The starting design is a helical minibinder of 65 residues that sits against strands and loops of its target, a DUF7480 domain-containing protein from Enterobacteriaceae, mainly through helices 1 and 3. All structures and binding effects described here are computed predictions, not measurements.

Target sequence: MQFDETASVYSSGDDVCFSIASSDGYRLYDIAINLRGTPPKDKKFIFNPALIISDGRLCISPSFYRFADDGEFIVEYLLVSNTNKDDRVARKIVVGVGMKNKRAYNLQLTDREIARPYGELSPQ

Starting binder: GKEERRKELEAVAENYHYSAKKADPKLLEDKKLLFMALYIRARPYGYTKEQVRKAFAKELKKVRQ

Predicted structure:
């Protein structure tokens, strides 16, 4: 069973950046940046985005997507392994992005926003 | 109810398929990867893999027409 991952978010200049663990050997398949609460059928996806993961960072410049000065966003990106075509692995990273005075911070995600290990959260 | 949930999943799949086609039609050729990506994105909403597979196949046929 595969679960979603999350990442730290921070501002770097006008960019919104994410700290991504273990990105070597993966490529960015798509990214979705939507206001929190956007219905699933209305989410926007960008495939093969022109974004680079370098040294465990993925930064989104305003030329790619401009986050509002204030607001709440759900950023989702899908990494796909490059190692074996028959054993390809997809990893989904979901980040709650709060914006306040043009600065990004992490939002706590709900169970409807991120797929977590269900059995590990069950009562004993 | 059940019909409303199924229509929502079909709308999700349709939106995802058209988004992929618009970006690069070759993405629709790798059905295994596209399905895996759709399923992973639909899973938090409580859909089973089989429900997603049915919606995937139905909506992919529509996008190719």
């Amino acid at each position: 069973m595969q679960f979603d991952e999350t990442a730290s978010v921070y501002s770097s200049g006008d960019d919104v950046c994410f700290s991504i663990a273990s990105s070597d050997g993966y490529r960015l398949y798509d990214i979705a940046i939507n206001l929190r609460g956007t219905p699933p059928k209305d989410k926007k996806f960008i495939f093969n985005p022109a974004l680079i993961i370098s040294d465990g960072r993925l930064c989104i410049s305003p030329s790619f997507y401009r986050f509002a000065d204030d607001g709440e966003f759900i950023v989702e990106y899908l990494l796909v392994s490059n190692t074996n075509k028959d054993d390809r692995v997809a990893r989904k990273i979901v980040v709650g992005v709060g914006m306040k005075n043009k600065r990004a911070y992490n939002l706590q995600l709900t169970d409807r926003e991120i797929a977590r290990p269900y059995g590990e959260l069950s009562p004993q | 109810g059940k019909e409303e949930r199924r229509k929502e999943l079909e709308a999700v799949a349709e939106n995802y398929h058209y988004s992929a086609k618009k970006a690069d039609p070759k993405l629709l050729e790798d059905k295994k990867l596209l399905f895996m990506a759709l399923y992973i994105r639909a899973r938090p909403y409580g859909y089973t893999k089989e429900q997603v597979r049915k919606a995937f196949a139905k909506e992919l046929k529509k996008v190719r027409q």

Binder helix 1 runs from target Pro40 and Lys41 to Phe45 and Phe47. Helix 3 covers target Tyr29, Leu78, Val80 and Ala90 and forms salt bridges nearby. Each trial edits the best binder so far, called the reference.

Trial 1 makes p.Ala23Phe in helix 1, where alanine rests on target Phe47. The variant is predicted to bind much worse. Phenylalanine reaches target Ile46 as well as Phe47, so lost contact is not the explanation; the ring may be too bulky here.

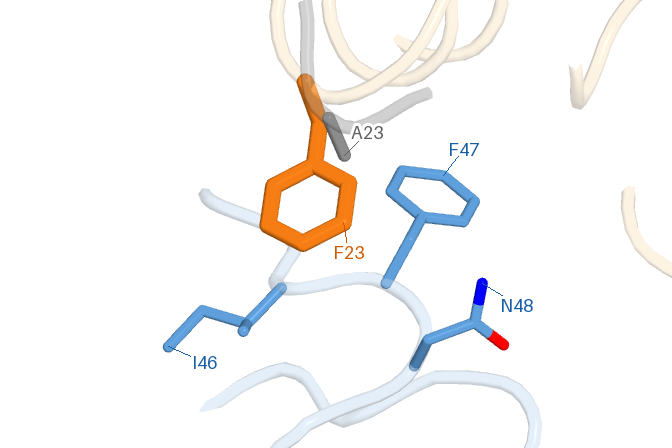
The p.Ala23Phe edit beside target Ile46, Phe47 and Asn48, with the old side chain gray, the new one orange and target residues blue. Dashes in these pictures mark polar contacts in a single prediction; a bond that most other predictions lack is treated as absent in the text.

Trial 2 introduces p.Pro44Ile in helix 3, where proline only grazes target Asp4, Lys92, Asp111, Arg112 and Ala115. The modelled interface improves, and this variant becomes the reference. Isoleucine lies against target Arg112, Ile114 and Ala115, while binder Lys32 gains a salt bridge to target Asp86 and binder Met36 reaches target Arg88 and Val89. Fuller nonpolar packing probably helps, and removing proline may also regularize the helix.

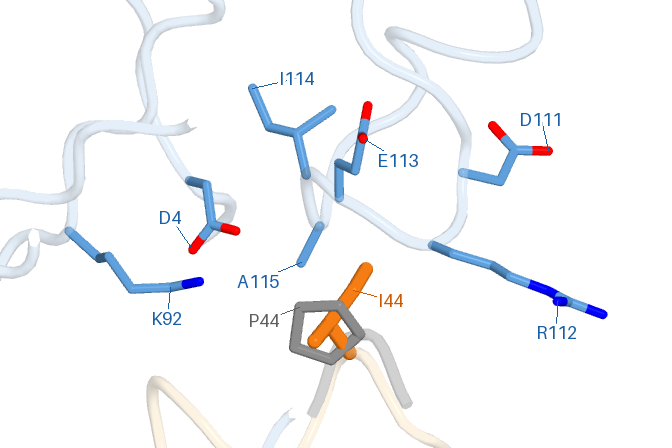
The p.Pro44Ile edit with target Asp4, Lys92 and Asp111 through Ala115.

Trial 3 applies p.Ala11Arg to a helix 1 alanine touching target Lys41. The edit is predicted to weaken binding greatly. Arginine finds no lasting partner, and binder Asn15 loses its packing on target Lys41 and its hydrogen bond to the target Lys43 backbone. A long cationic side chain plausibly suits this lysine-rich stretch poorly.

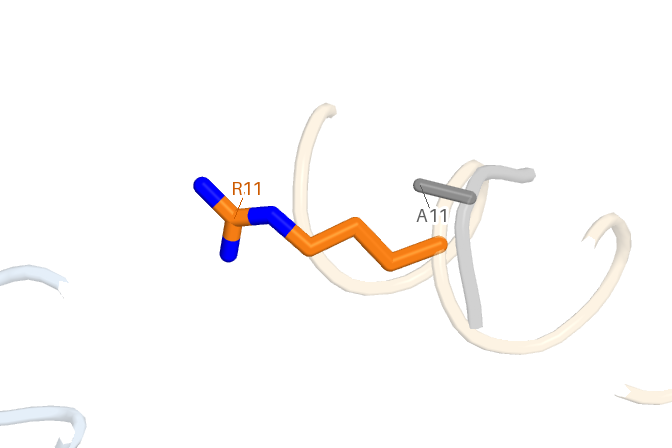
The p.Ala11Arg edit, with the old binder laid onto the new pose and no target residue near enough to draw.

In trial 4, p.Val12Phe replaces a helix 1 valine that meets target Pro40 and Lys41. The edit is predicted to be tolerated, with little net change, and the reference stands. The ring spans target Pro40 and Phe45, but binder Ala11 and Asn15 release target Lys41, so gains and losses may cancel.

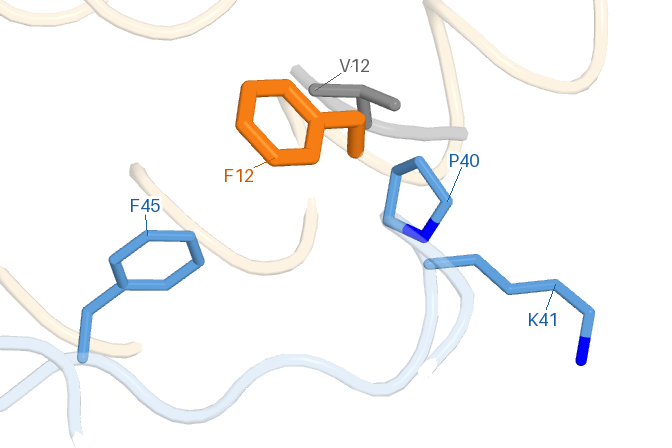
The p.Val12Phe edit near target Pro40, Lys41 and Phe45.

Trial 5 combines p.Val12Met + p.Leu33Phe + p.Ile44Asp + p.Tyr45Val. Binder Val12 and Tyr45 share target Pro40, Leu33 covers target Tyr29, Val80 and Arg88, and Ile44 meets the target's Arg112 loop. The modelled interface deteriorates sharply. Binder Met12, Phe33 and Val45 keep their predecessors' partners, whereas Asp44 trades loop packing for a salt bridge to target Lys92 and sits close to target Asp4. Lost packing and charge repulsion are plausible causes, although no edit is isolated.

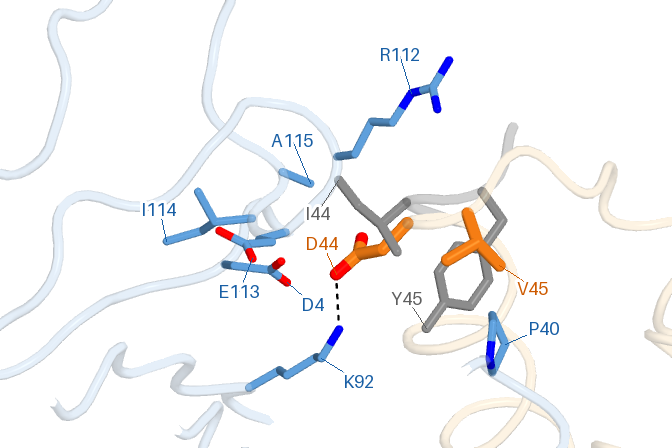
The p.Ile44Asp + p.Tyr45Val edits with target Asp4, Pro40, Lys92 and Arg112 through Ala115.

Trial 6 tests p.Asp30Ala + p.Leu33Val + p.Arg41Leu + p.Arg43Leu. Binder Asp30, in a loop, pairs with target Arg88, which Leu33 also touches; in helix 3, Arg41 pairs with target Asp30 and Glu76, and Arg43 with target Asp4. This variant is expected to be a far weaker binder. It cannot be placed reliably on the target, perhaps because these salt bridges are removed together.

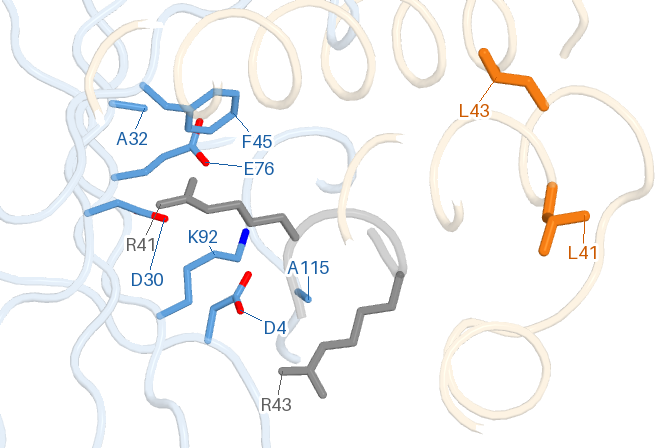
The p.Arg41Leu + p.Arg43Leu edits laid onto the reference pose, near target Asp4, Asp30, Phe45 and Glu76.

Trial 7 brings together p.Asn15Asp + p.Asp30Trp + p.Lys32Ser + p.Tyr45Glu. Binder Asn15 hydrogen-bonds to the target backbone at Lys41 and Lys43, binder Asp30 and Lys32 pair with target Arg88 and Asp86 respectively, and binder Tyr45 touches target Pro40. The set is predicted to be severely damaging. No dependable pose emerges. Aspartate lacks asparagine's side-chain hydrogen-bond donor, which may matter, but the individual effects cannot be separated.

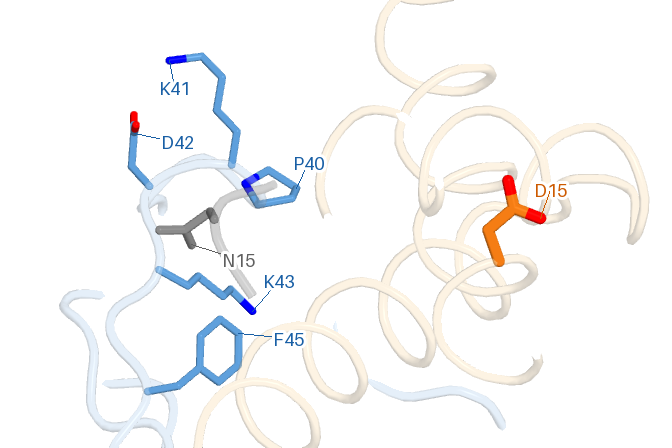
The p.Asn15Asp edit laid onto the reference pose, beside target Pro40 through Lys43 and Phe45.

Trial 8 makes p.Tyr16Arg in helix 1, where tyrosine hydrogen-bonds to target Asp30 and lies against Phe45 and Phe47. The variant is predicted to bind far worse. Its position on the target is uncertain. Arginine could in principle pair with the aspartate, but probably cannot replace the aromatic packing.

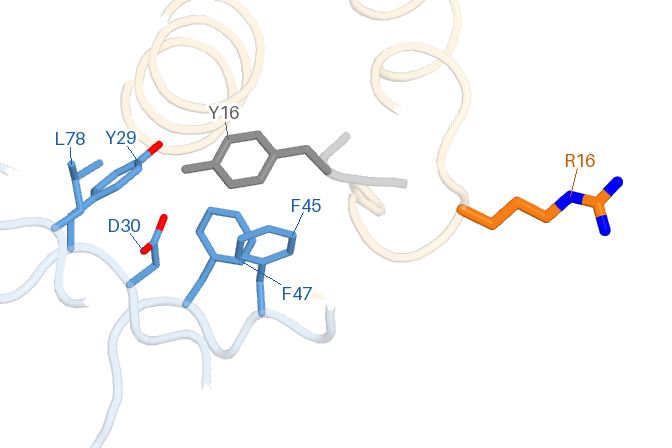
The p.Tyr16Arg edit laid onto the reference pose, among target Tyr29, Asp30, Phe45, Phe47 and Leu78.

Trial 9, p.Tyr16Gln, revisits that tyrosine and its contacts with target Asp30, Phe45 and Phe47. The modelled interface deteriorates markedly. Glutamine retains only target Phe47. Together, the two substitutions suggest that this site needs both a ring and a polar tip that reaches the aspartate.

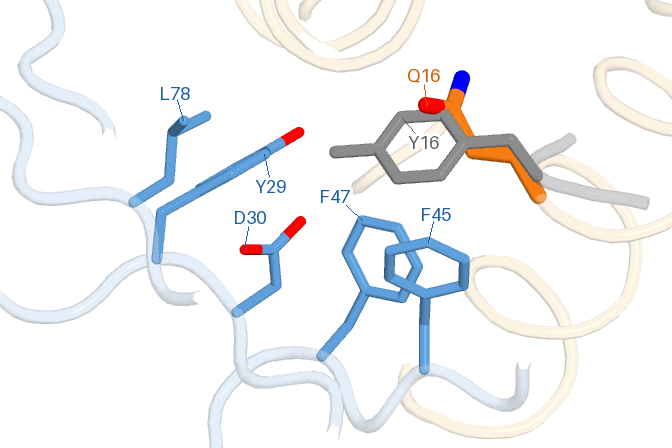
The p.Tyr16Gln edit among target Tyr29, Asp30, Phe45, Phe47 and Leu78.

Trial 10 carries p.Val12Glu + p.Ala23Asp + p.Lys32His + p.Ala37Phe. The original residues respectively touch target Pro40 and Lys41, graze Phe47, pair with Asp86 and rest on Tyr29. A much weaker binder is expected. The pose shifts, with binder Glu12 forming a salt bridge to target Lys43 but approaching the like-charged Glu76. Binder Asp23 meets target Phe47 and binder His32 meets target Tyr29 and Val80, while the new phenylalanine has no stable partner. Repulsion or added bulk could contribute.

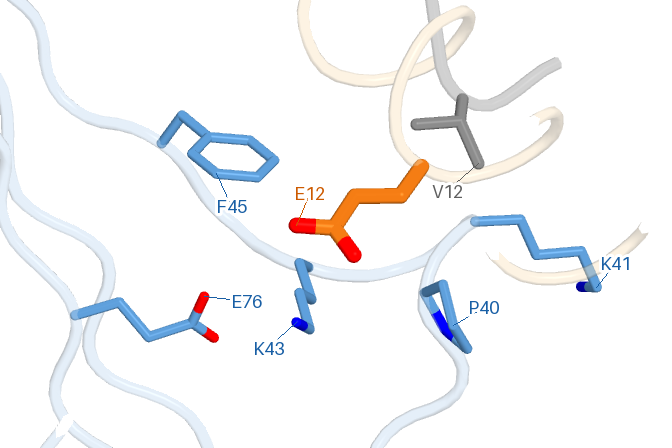
The p.Val12Glu edit with target Pro40, Lys41, Lys43, Phe45 and Glu76.

Trial 11 applies p.Ser19Trp to a helix 1 serine touching target Phe47. The edit is predicted to strengthen binding and joins p.Pro44Ile in the reference. Tryptophan spreads across target Lys44, Phe45 and Phe47 and hydrogen-bonds to the Lys43 backbone. Its broad ring and polar NH probably suit an aromatic patch bordered by accessible backbone.

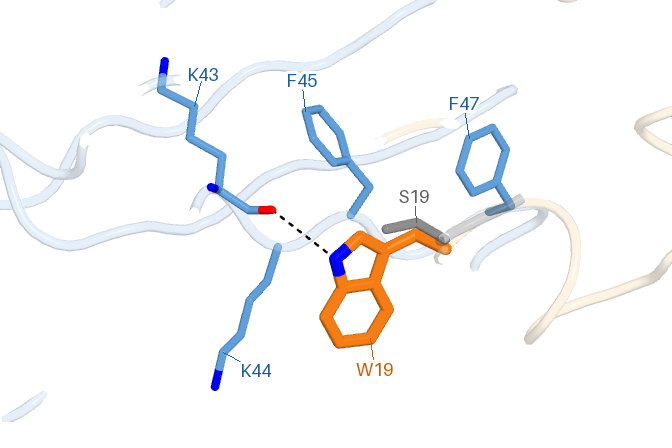
The p.Ser19Trp edit beside target Lys43, Lys44, Phe45 and Phe47.

In trial 12, p.Trp19Glu replaces the indole spanning target Lys43 through Phe45 and Phe47. The change is predicted to be strongly damaging. Glutamate touches only target Phe45, and the likely costs are lost coverage and a charge placed against a nonpolar surface.

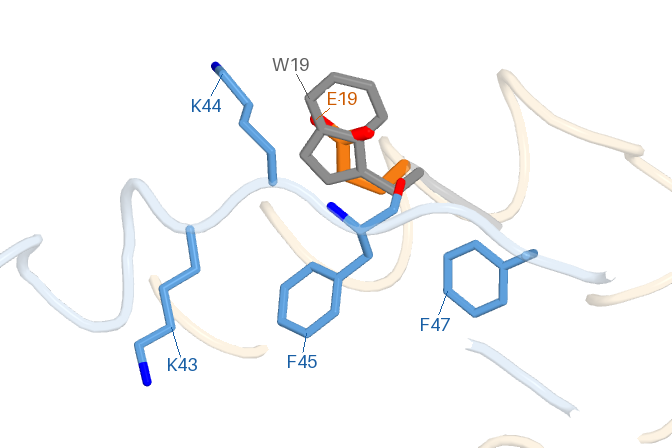
The p.Trp19Glu edit beside target Lys43, Lys44, Phe45 and Phe47.

Trial 13 tests p.Trp19Ala on the same aromatic patch. The variant is predicted to bind worse, though by less than with glutamate. Alanine keeps only target Phe47, presumably giving up the indole's packing and hydrogen bond without adding a charge penalty.

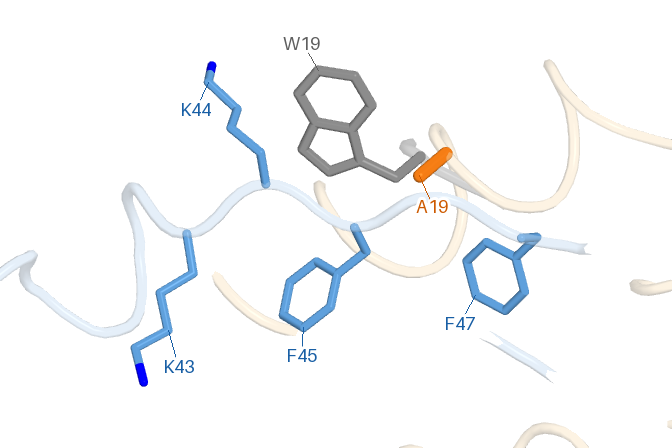
The p.Trp19Ala edit beside target Lys43, Lys44, Phe45 and Phe47.

Trial 14 introduces p.Val12Ile where valine contacts target Pro40 and Lys41. The modelled interface deteriorates greatly. The binder adopts a different pose in which isoleucine has no consistent target contact. The contacts do not explain so large a response to an added methylene group, especially as phenylalanine is tolerated in trial 4.

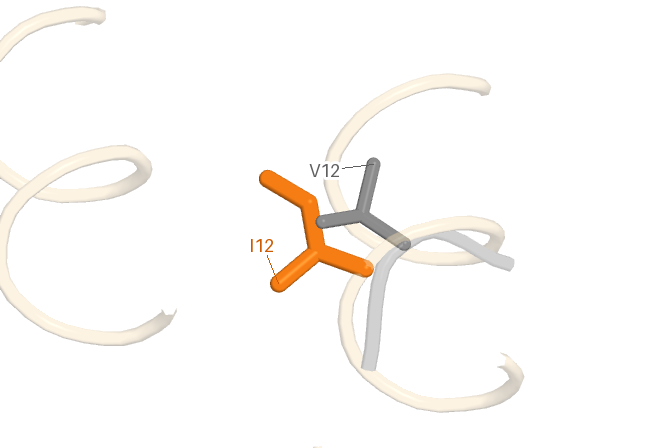
The p.Val12Ile edit, with the old binder laid onto the new pose and no target residue near enough to draw.

Trial 15 makes p.Arg43Lys, at an arginine that touches target Gln2, hydrogen-bonds to its backbone and pairs with target Asp4. Predicted binding is essentially unchanged, and the reference keeps arginine. Lysine preserves only the backbone hydrogen bond, suggesting that this salt bridge contributes little.

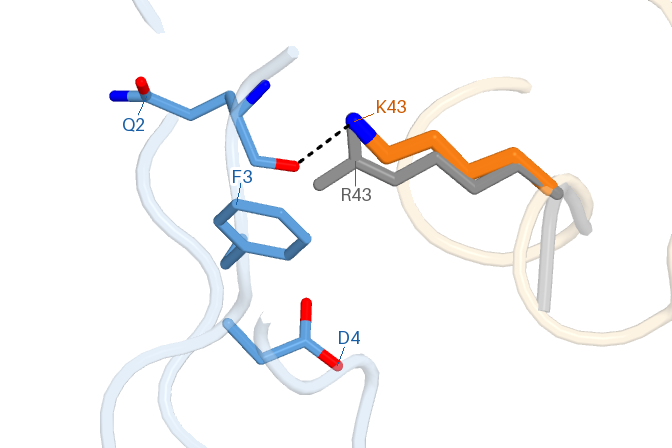
The p.Arg43Lys edit near target Gln2, Phe3 and Asp4.

Trial 16 applies p.Leu27Met in helix 2, where leucine leans on target Phe47. The edit is predicted to weaken binding severely. No reliable pose is available to explain why; branched leucine may brace this region better than flexible methionine.

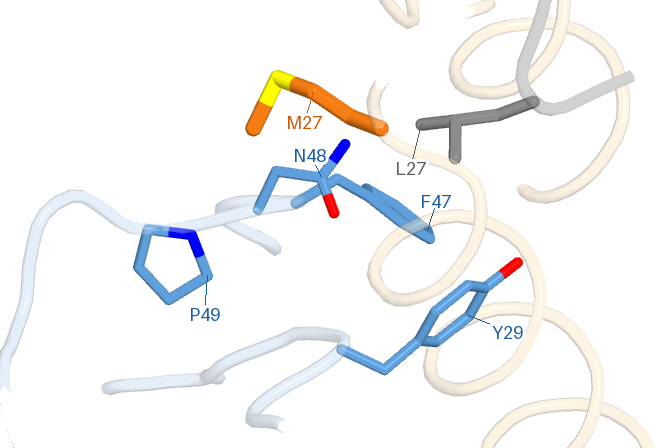
The p.Leu27Met edit laid onto the reference pose, near target Tyr29, Phe47, Asn48 and Pro49.

Trial 17 combines p.Val12Ile + p.His17Leu + p.Trp19Ala + p.Arg41His. Binder Val12 touches target Pro40 and Lys41, binder His17 has no persistent target partner, Trp19 covers the aromatic patch, and Arg41 pairs with target Asp30 and Glu76 while touching Phe45. The combination is predicted to be advantageous and becomes the reference. Binder His41 hydrogen-bonds to target Asp30 and Lys92 and packs against both and Phe45. Binder Ile12 keeps valine's partners, Ala19 touches target Phe47, and binder Leu17 stays off the interface. Compact histidine may suit its mixed-charge site, and leucine may stabilize helix 1, but neither is tested alone. Since p.Val12Ile and p.Trp19Ala are each predicted to be damaging alone, the result is not what those single trials would suggest.

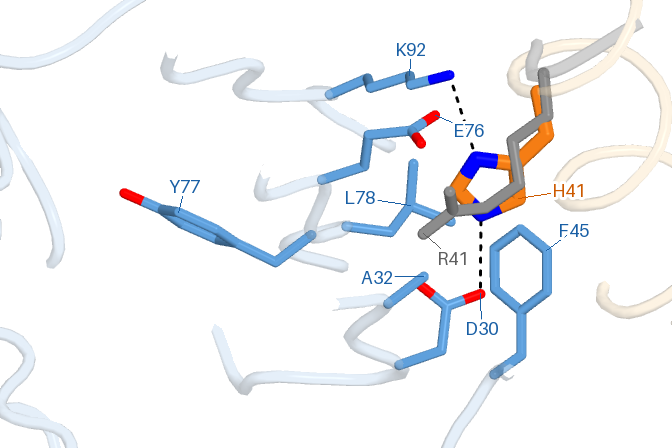
The p.Arg41His edit among target Asp30, Phe45, Glu76, Leu78 and Lys92.

The best design overall carries p.Val12Ile + p.His17Leu + p.Ser19Ala + p.Arg41His + p.Pro44Ile and is predicted to bind far better than the starting design.

Final binder: GKEERRKELEAIAENYLYAAKKADPKLLEDKKLLFMALYIHARIYGYTKEQVRKAFAKELKKVRQ

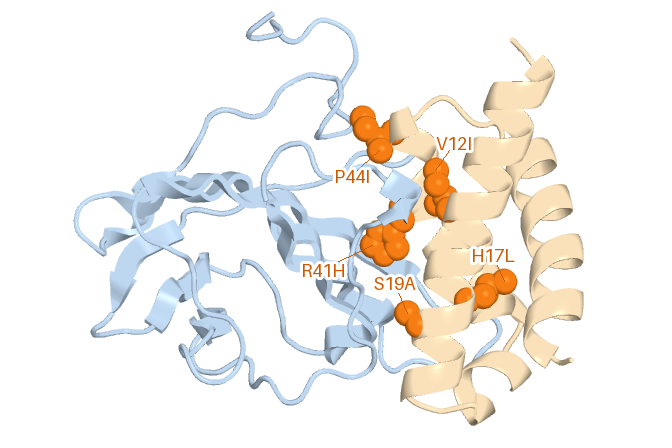
The final complex, with the target pale blue, the binder pale orange and side chains that differ from the start as orange spheres.

The predictions favor a binder that covers target Phe45 and Phe47 with Tyr16, supported by Leu27 and a small residue at binder position 23. At position 19, tryptophan is the best single choice tried, alanine serves in the final combination, and glutamate is disfavored. In helix 3, the predictions favor nonpolar Ile44 against the target's Arg112 loop. Both arginine and histidine at binder position 41 supply a polar partner for target Asp30, while position 43 accepts arginine or lysine.

The favored designs also retain binder Asn15 against the target backbone, binder Asp30 paired with target Arg88, and nonpolar binder Leu33, Met36, Ala37 and Ile40 over the target's strands, although none is tested alone. The predictions argue against arginine at binder position 11 and, less directly, against acids facing target Asp4 or Glu76 and against removing several salt bridges at once. Binder position 12 is best kept nonpolar beside target Pro40, but even a conservative edit there depends on the rest of the sequence.